Substitutions in a nanobody against A-type ATP synthase subunit F

The target is A-type ATP synthase subunit F from Candidatus Bathyarchaeota archaeon.

Target sequence: MARIAVIADRDTAVYFRLAGIKDSYSVKDSQEAERKLIEISQNTEIAVIIIAERLAEEIQHVITKISEKRLYPLIISVPDKHGPIPRKIDPIAELIKRTVGVEIKVE

Starting nanobody, numbered sequentially along the chain: QVQLQESGGGLVQPGGSLRLSCAASGSISSINTMGWYRQPPGKQREWVATITRDGDTYYADSVKGRFAISRDNAKNTVYLQMNDLKPEDTAVYYCNANLNDDESWGQGTQVTVSS

Predicted starting complex, target first:
Amino acid sequence: MARIAVIADRDTAVYFRLAGIKDSYSVKDSQEAERKLIEISQNTEIAVIIIAERLAEEIQHVITKISEKRLYPLIISVPDKHGPIPRKIDPIAELIKRTVGVEIKVE
Amino acid sequence: QVQLQESGGGLVQPGGSLRLSCAASGSISSINTMGWYRQPPGKQREWVATITRDGDTYYADSVKGRFAISRDNAKNTVYLQMNDLKPEDTAVYYCNANLNDDESWGQGTQVTVSS
Repeated sequence: MARIAVIADRDTAVYFRLAGIKDSYSVKDSQEAERKLIEISQNTEIAVIIIAERLAEEIQHVITKISEKRLYPLIISVPDKHGPIPRKIDPIAELIKRTVGVEIKVE
Repeated sequence: QVQLQESGGGLVQPGGSLRLSCAASGSISSINTMGWYRQPPGKQREWVATITRDGDTYYADSVKGRFAISRDNAKNTVYLQMNDLKPEDTAVYYCNANLNDDESWGQGTQVTVSS
């Protein structure tokens, strides 16, 4: 029942969706990111939320507020499409696999 | 699956206040988030405020300091207190509830801020 979600700009969200993450949400700005983060952080089926780094920087106060109250979901930032992005998301995939036992498959 | 019914909209002068209510058909204590959205004339629906099951509140920048979301679990009702209203707050206001992947919306209530 552990699911992974992504909150990112459109191009990055599509990248993760093609990599097999079906809960990949495209947002146009930090306010939409904040709203989506709040919503899915309360979804008990989601164990990990991946947020594009530029969005995460703008809403760090929300990330901190959510993270202070509970261990899950784990909120992880990644570089967006405009900067370095891990090619196969190997470091993030390993973190997720070790934390929640879910392996990400790319097709 | 929960049914939501908004009330409390109306016509108000700039600087005035209104309190919107959103009554749910069942218990809201287990609902992950409830919130308010609005759709200004000719524009897309936009987020206004969210309250979580734990009672944490979040606001869009355009309404911070003027609007307050709250809930009463005993009455299964969420409120939006709107103060210092401005013409740009004119919109249809929708109540929203999320339980995991299930999203519910109310029918909307009109708020008009005009002198």

Every structure and every effect on binding described here comes from computation, not experiment.

1. Problem: Binder Asn32 rests against target Gln42 and hydrogen-bonds to its backbone. Binder Asp101 forms a salt bridge with target Arg3, hydrogen-bonds to Asn43 and lies near Glu45. Is Asn32Glu with Asp101Asn neutral for binding? Solution: No, it is predicted to be very detrimental. The variant has no reliable bound arrangement. Losing the charge that pairs with Arg3 may matter, but either substitution could be responsible.

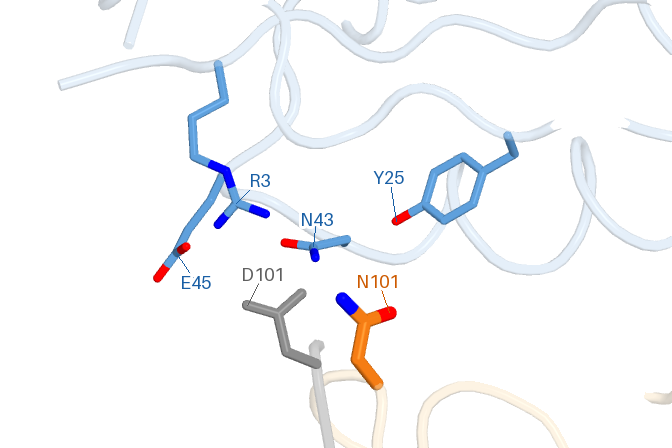
Asp101Asn is shown with the old side chain gray, the new one orange, and target Arg3, Tyr25, Asn43 and Glu45 blue. These views use one predicted model apiece and draw its polar contacts as dashes; the text goes by what most predictions agree on, which may be fewer bonds.

2. Problem: Thr50, in the binder's CDR2, only grazes target Ile38. Assess whether Thr50Met is likely to gain or lose affinity. Solution: It is predicted to gain affinity. Met50 lies against target Arg35 and Ile38, and binder Asn100 adds a hydrogen bond to target Thr44. The longer, nonpolar side chain probably fills space that threonine cannot reach. This becomes the best design so far.

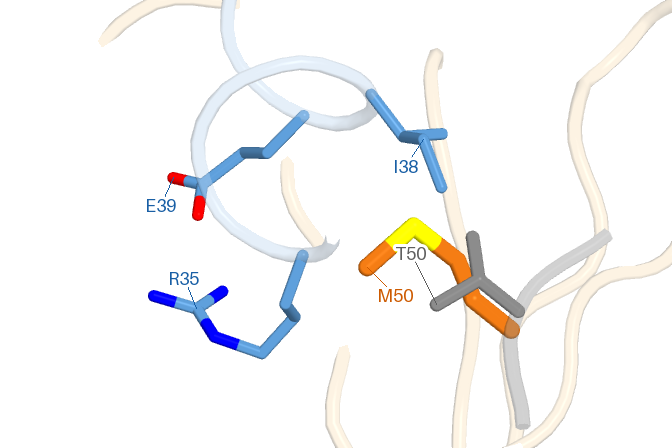
Thr50Met is shown with target Arg35, Ile38 and Glu39.

3. Problem: Binder Asn32 in CDR1 engages target Gln42, while binder Tyr58 in CDR2 rests on target Ile38 and Lys65. Does Asn32Tyr with Tyr58Leu tend to improve or spoil binding? Solution: The pair is predicted to spoil it badly. No dependable complex emerges, so the new contacts are unknown. Extra bulk at 32, loss of the ring at 58, or both could be the cause.

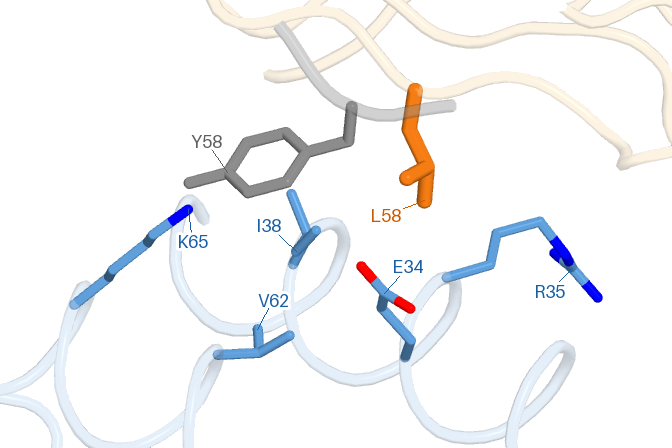
Tyr58Leu is shown with target Glu34, Arg35, Ile38, Val62 and Lys65.

4. Problem: Binder Tyr58 touches target Ile38 and Lys65. Does Tyr58Met weaken or strengthen the association? Solution: It greatly weakens the modelled association. Met58 meets target Glu34 and Arg35 instead, and the binder's framework loses the packing of Tyr37 on target Arg35 and the backbone hydrogen bond from Asp61 to target Gln31. A flexible chain seems unable to keep the binder seated as the ring does.

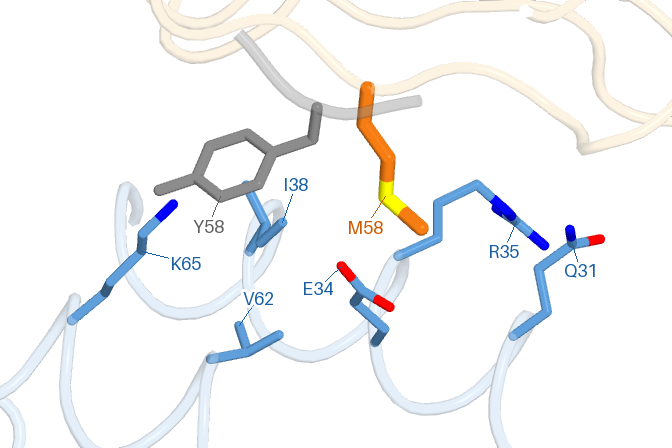
Tyr58Met is shown with target Glu34, Arg35, Ile38 and Lys65.

5. Problem: Binder Tyr58 lies on target Ile38 and Lys65, and Asn98, in CDR3, lies on target Glu39. What would you expect Tyr58Phe with Asn98Leu to do to binding, if anything? Solution: Probably nothing, as predicted binding is about the same. Phe58 keeps Ile38 and Leu98 keeps Glu39, so similar shapes may preserve the fit, although opposing effects could also cancel. The pair is not adopted.

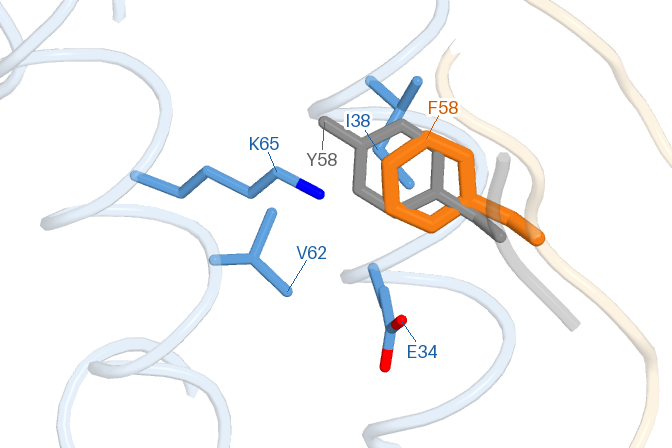
Tyr58Phe is shown with target Glu34, Ile38, Val62 and Lys65.

6. Problem: Is Tyr58Arg, which replaces the binder ring touching target Ile38 and Lys65, a neutral change? Solution: No, it is computed to be strongly detrimental. The binder can no longer be placed with confidence. A positive side chain plausibly suits neither the nonpolar isoleucine nor the equally positive lysine.

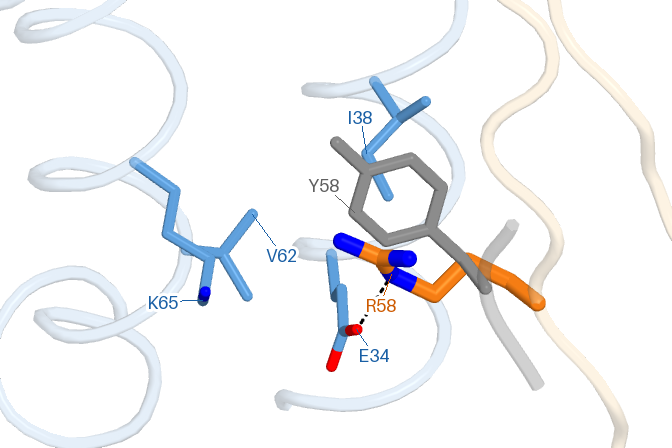
Tyr58Arg is shown with target Glu34, Ile38, Val62 and Lys65.

7. Problem: Binder Asn100, in CDR3, sits against target Asn43 and hydrogen-bonds to both the backbone and side chain of Thr44. Assess whether Asn100Thr gains or loses affinity. Solution: It is expected to lose affinity. Thr100 makes only a backbone hydrogen bond to Asn43, and binder Asn32 and Asp101 lose their hydrogen bonds to the target. The shorter, branched threonine probably cannot reach Thr44 as the amide does.

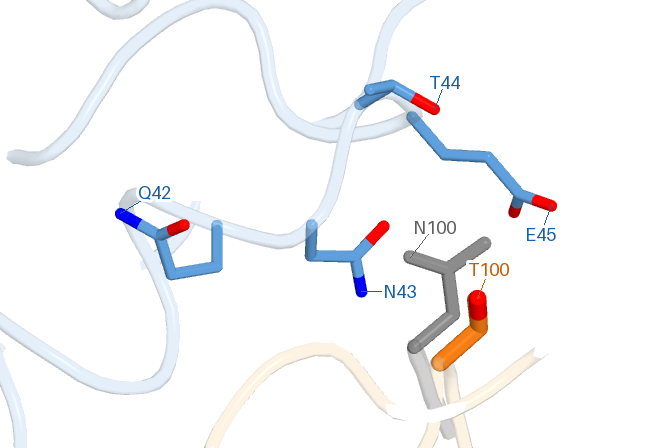
Asn100Thr is shown with target Gln42, Asn43, Thr44 and Glu45.

8. Problem: Binder Thr33, in CDR1, touches target Gln42, and binder Asn100 holds target Asn43 and Thr44. Does Thr33Asp with Asn100Tyr improve or spoil binding? Solution: It severely spoils predicted binding, leaving no trustworthy arrangement to inspect. Tyrosine may be too large to sit beside this target loop, or the new charge at 33 may be unwelcome. The trial cannot separate them.

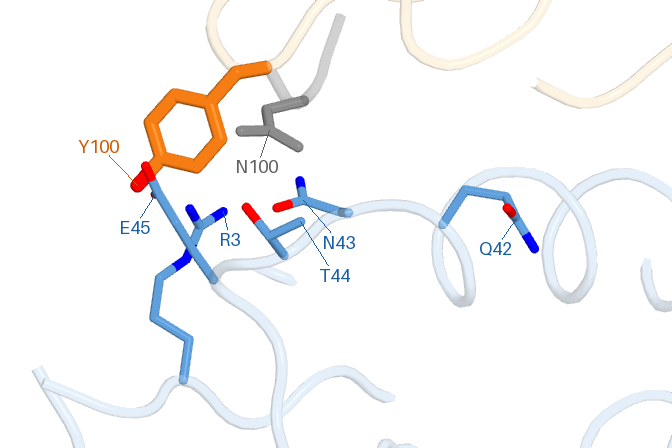
Asn100Tyr is overlaid on the earlier design's pose, beside target Gln42, Asn43, Thr44 and Glu45.

9. Problem: Binder Thr33 contacts target Gln42, and binder Tyr58 contacts target Ile38 and Lys65. Does Thr33Ser with Tyr58Lys weaken or strengthen the association? Solution: It sharply weakens the predicted association, and the binder's position becomes uncertain. Lysine may share arginine's difficulty at 58, though the methyl group removed at 33 could also count.

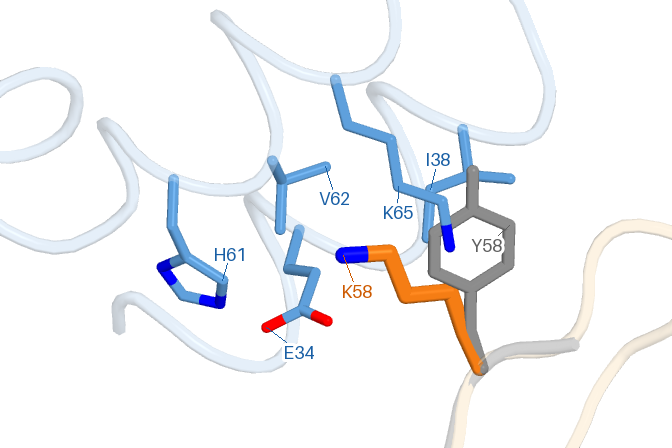
Tyr58Lys is overlaid on the earlier design's pose, beside target Glu34, Ile38, Val62 and Lys65.

10. Problem: With binder Tyr58 resting on target Ile38 and Lys65, what would you expect from Tyr58Leu alone? Solution: Weaker binding is predicted. Like methionine, Leu58 shifts to target Glu34 and Arg35, while binder Tyr37, Trp47 and Asp61 give up contacts with target Arg35 or Gln31. Nonpolar character alone appears insufficient here.

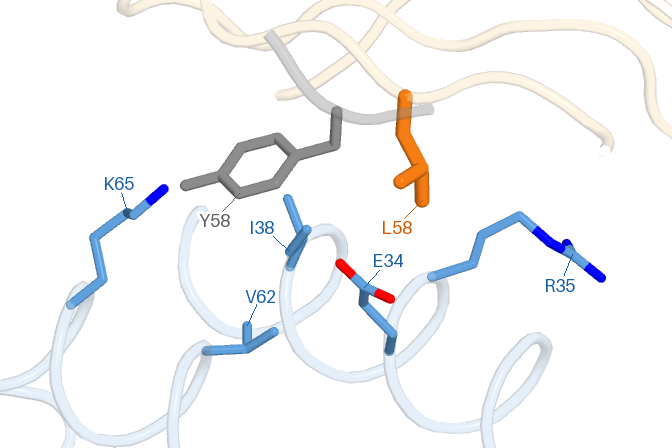
Tyr58Leu is shown with target Glu34, Arg35, Ile38 and Lys65.

11. Problem: Binder Met50 touches target Arg35 and Ile38. Binder Asp56, also in CDR2, leans on target Lys65 and forms a salt bridge with Lys69. Is Met50Val with Asp56Asn neutral? Solution: No, it is predicted to be detrimental. Val50 reaches only Ile38, and Asn56 keeps Lys65 but loses the salt bridge. Shorter reach and lost charge are both plausible causes.

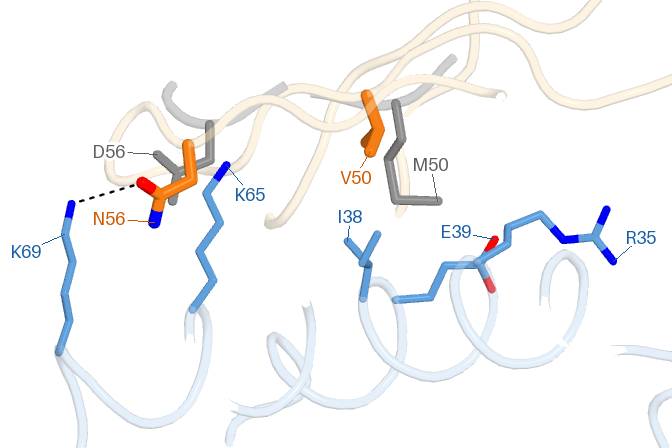
Met50Val and Asp56Asn are shown with target Arg35, Ile38, Lys65 and Lys69.

12. Problem: Binder Met34, in CDR1, has no consistent target contact, while binder Asn98 touches target Glu39. Assess whether Met34Phe with Asn98Leu gains or loses affinity. Solution: It is predicted to gain affinity. Phe34 also lacks a consistent contact, Leu98 stays on Glu39, and binder Tyr37 switches its hydrogen bond from target Arg35 to Glu39. These contacts do not clearly explain the gain, though Phe34 might support the loops from within. Both substitutions join Met50 in the best design so far.

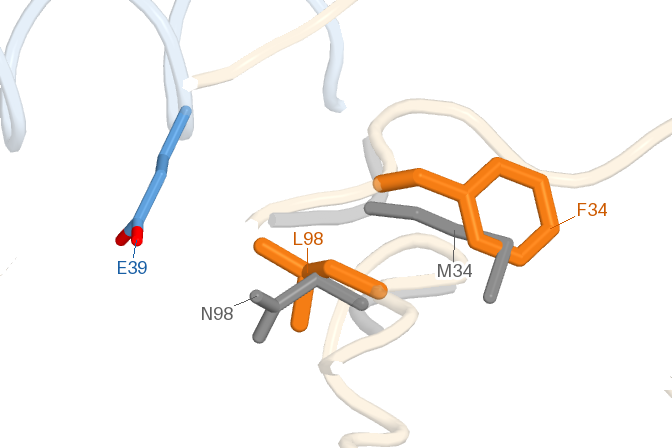
Asn98Leu and Met34Phe are shown with target Glu39.

13. Problem: In this design, binder Tyr58 still meets target Ile38 and Lys65. Does Tyr58Phe tend to improve or spoil binding? Solution: It seems to do neither in the prediction. Phe58 keeps both contacts and also touches target Val62, suggesting that the ring matters and the hydroxyl is dispensable. Tyr58 is retained.

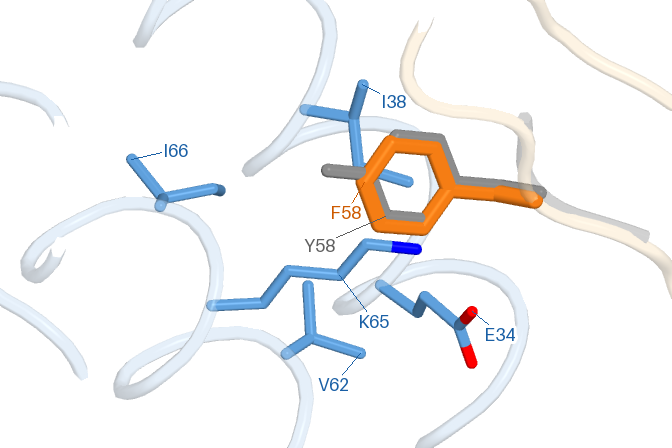
Tyr58Phe is shown with target Ile38, Val62, Lys65 and Ile66.

14. Problem: Does Tyr58Pro, at the same binder position over target Ile38 and Lys65, weaken or strengthen the association? Solution: It weakens the computed association. Pro58 keeps only Ile38, and binder Thr33 comes away from target Gln42. Proline's small ring probably cannot span the surface that an aromatic ring covers, and it may distort the backbone.

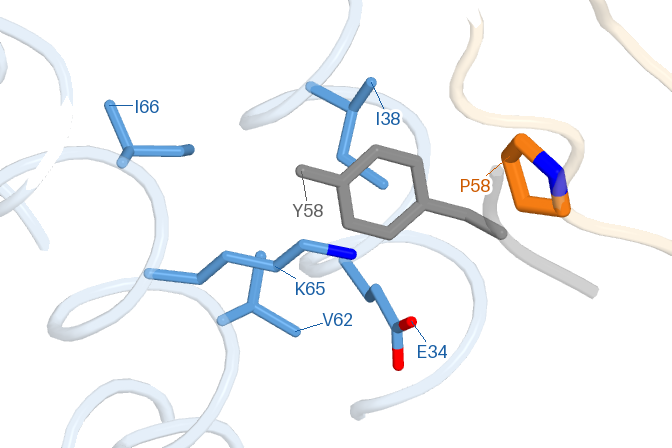
Tyr58Pro is shown with target Ile38, Val62, Lys65 and Ile66.

15. Problem: In the binder's CDR2, Thr52 touches target Gln42, and Asp56 lies against target Lys65 and Lys69, forming a salt bridge with the latter. What would you expect from Thr52Asp with Asp56Ser? Solution: Predicted binding weakens. Asp52 still touches Gln42, but Ser56 offers Lys69 only a hydrogen bond, and binder Arg53 now sits near the similarly charged target Arg70. Poorer charge pairing may be responsible, though neither substitution is tested alone.

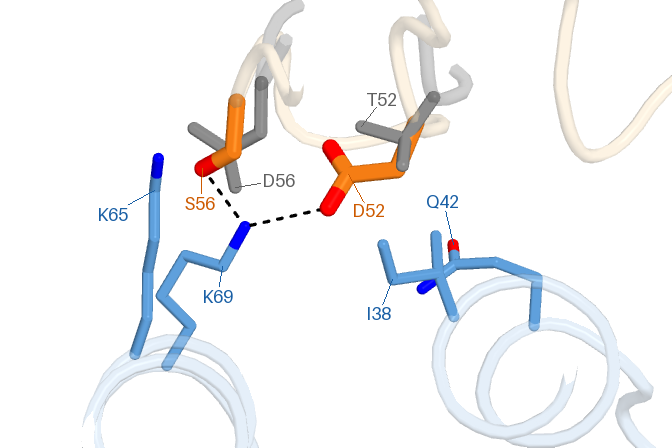
Asp56Ser and Thr52Asp are shown with target Ile38, Gln42, Lys65 and Lys69.

16. Problem: Binder Leu98 rests against target Glu39. Is Leu98Tyr a neutral change? Solution: No, it is predicted to be highly detrimental. Tyr98 still touches Glu39, but binder Tyr37 moves its hydrogen bond back to target Arg35, and binder Asn100 loses its bond to the side chain of target Thr44. The large ring may crowd its neighbours out of position.

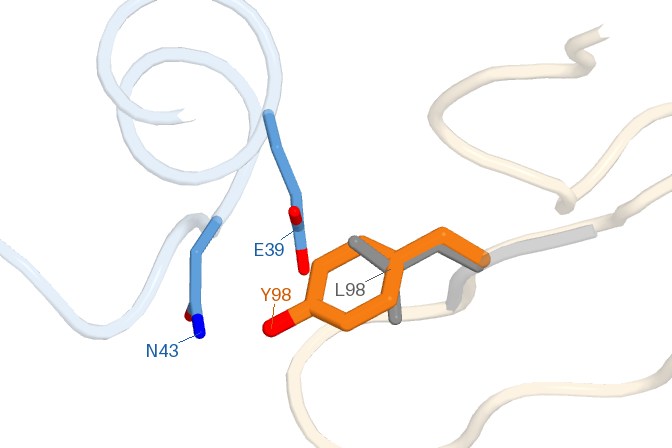
Leu98Tyr is shown with target Glu39 and Asn43.

17. Problem: Binder Asp54, in CDR2, has no lasting target contact in this design. Binder Asp101, in CDR3, pairs with target Arg3 and hydrogen-bonds to Asn43, close to Glu45. Assess whether Asp54Tyr with Asp101Trp gains or loses affinity. Solution: It is expected to lose affinity. Tyr54 reaches target Arg70, while Trp101 spreads over target Arg3, Asp23, Asn43, Glu45 and Ile46 and hydrogen-bonds to Glu45. The added contact apparently fails to repay the loss of two charges, including the Arg3 salt bridge.

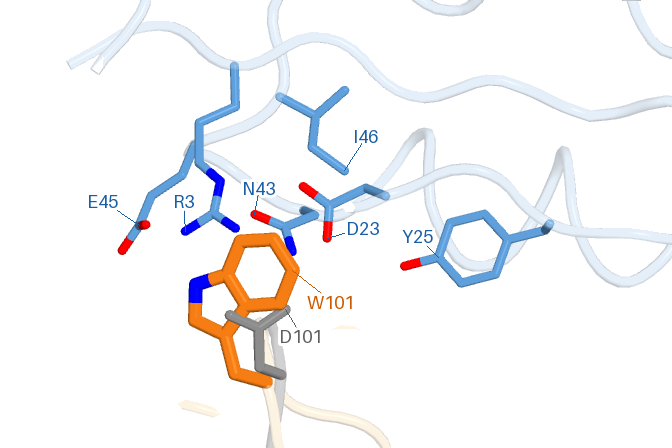
Asp101Trp is shown with target Arg3, Asp23, Asn43, Glu45 and Ile46.

18. Problem: Binder Asn100 lies against target Asn43 and hydrogen-bonds to Thr44. Does Asn100Gly tend to improve or spoil binding? Solution: It is predicted to spoil it greatly. Gly100 merely brushes Asn43, and the bonds to Thr44 disappear. Removing the amide probably releases an anchor, and glycine may also loosen CDR3.

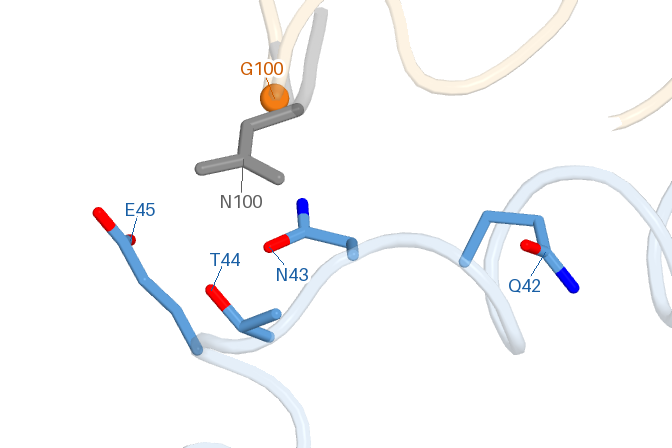
Asn100Gly is shown with target Gln42, Asn43, Thr44 and Glu45.

The best design overall comes from trial 12. It carries Met34Phe, Thr50Met and Asn98Leu, has a confidently modelled interface, and is predicted to bind far better than the starting nanobody.

Final sequence: QVQLQESGGGLVQPGGSLRLSCAASGSISSINTFGWYRQPPGKQREWVAMITRDGDTYYADSVKGRFAISRDNAKNTVYLQMNDLKPEDTAVYYCNALLNDDESWGQGTQVTVSS

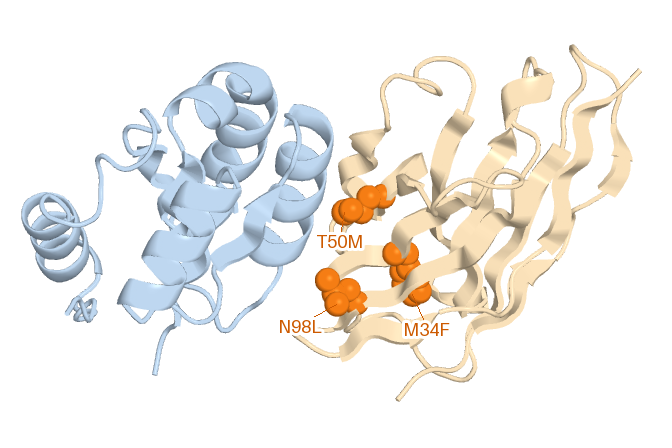
The final complex is shown with the target pale blue, the binder pale orange and the side chains that differ from the start as orange spheres.

Against this target, the predictions favor covering the helical surface around Ile38 with a long nonpolar side chain at binder position 50, here methionine, and an aromatic ring at 58, either tyrosine or phenylalanine. They also favor binder Asn100, whose amide holds the target loop at Asn43 and Thr44, and binder Phe34 and Leu98 taken together.

Around this core, binder Asn32, Thr33 and Thr52 surround target Gln42, and framework Tyr37 and Trp47 rest on target Arg35. Binder Asp56 and Asp101 seem worth keeping opposite target Lys69 and Arg3, although that evidence comes only from paired substitutions. The predictions disfavor aliphatic or positive side chains at binder position 58, a ring as large as tyrosine at 98, and shortening or removing the side chain at 100.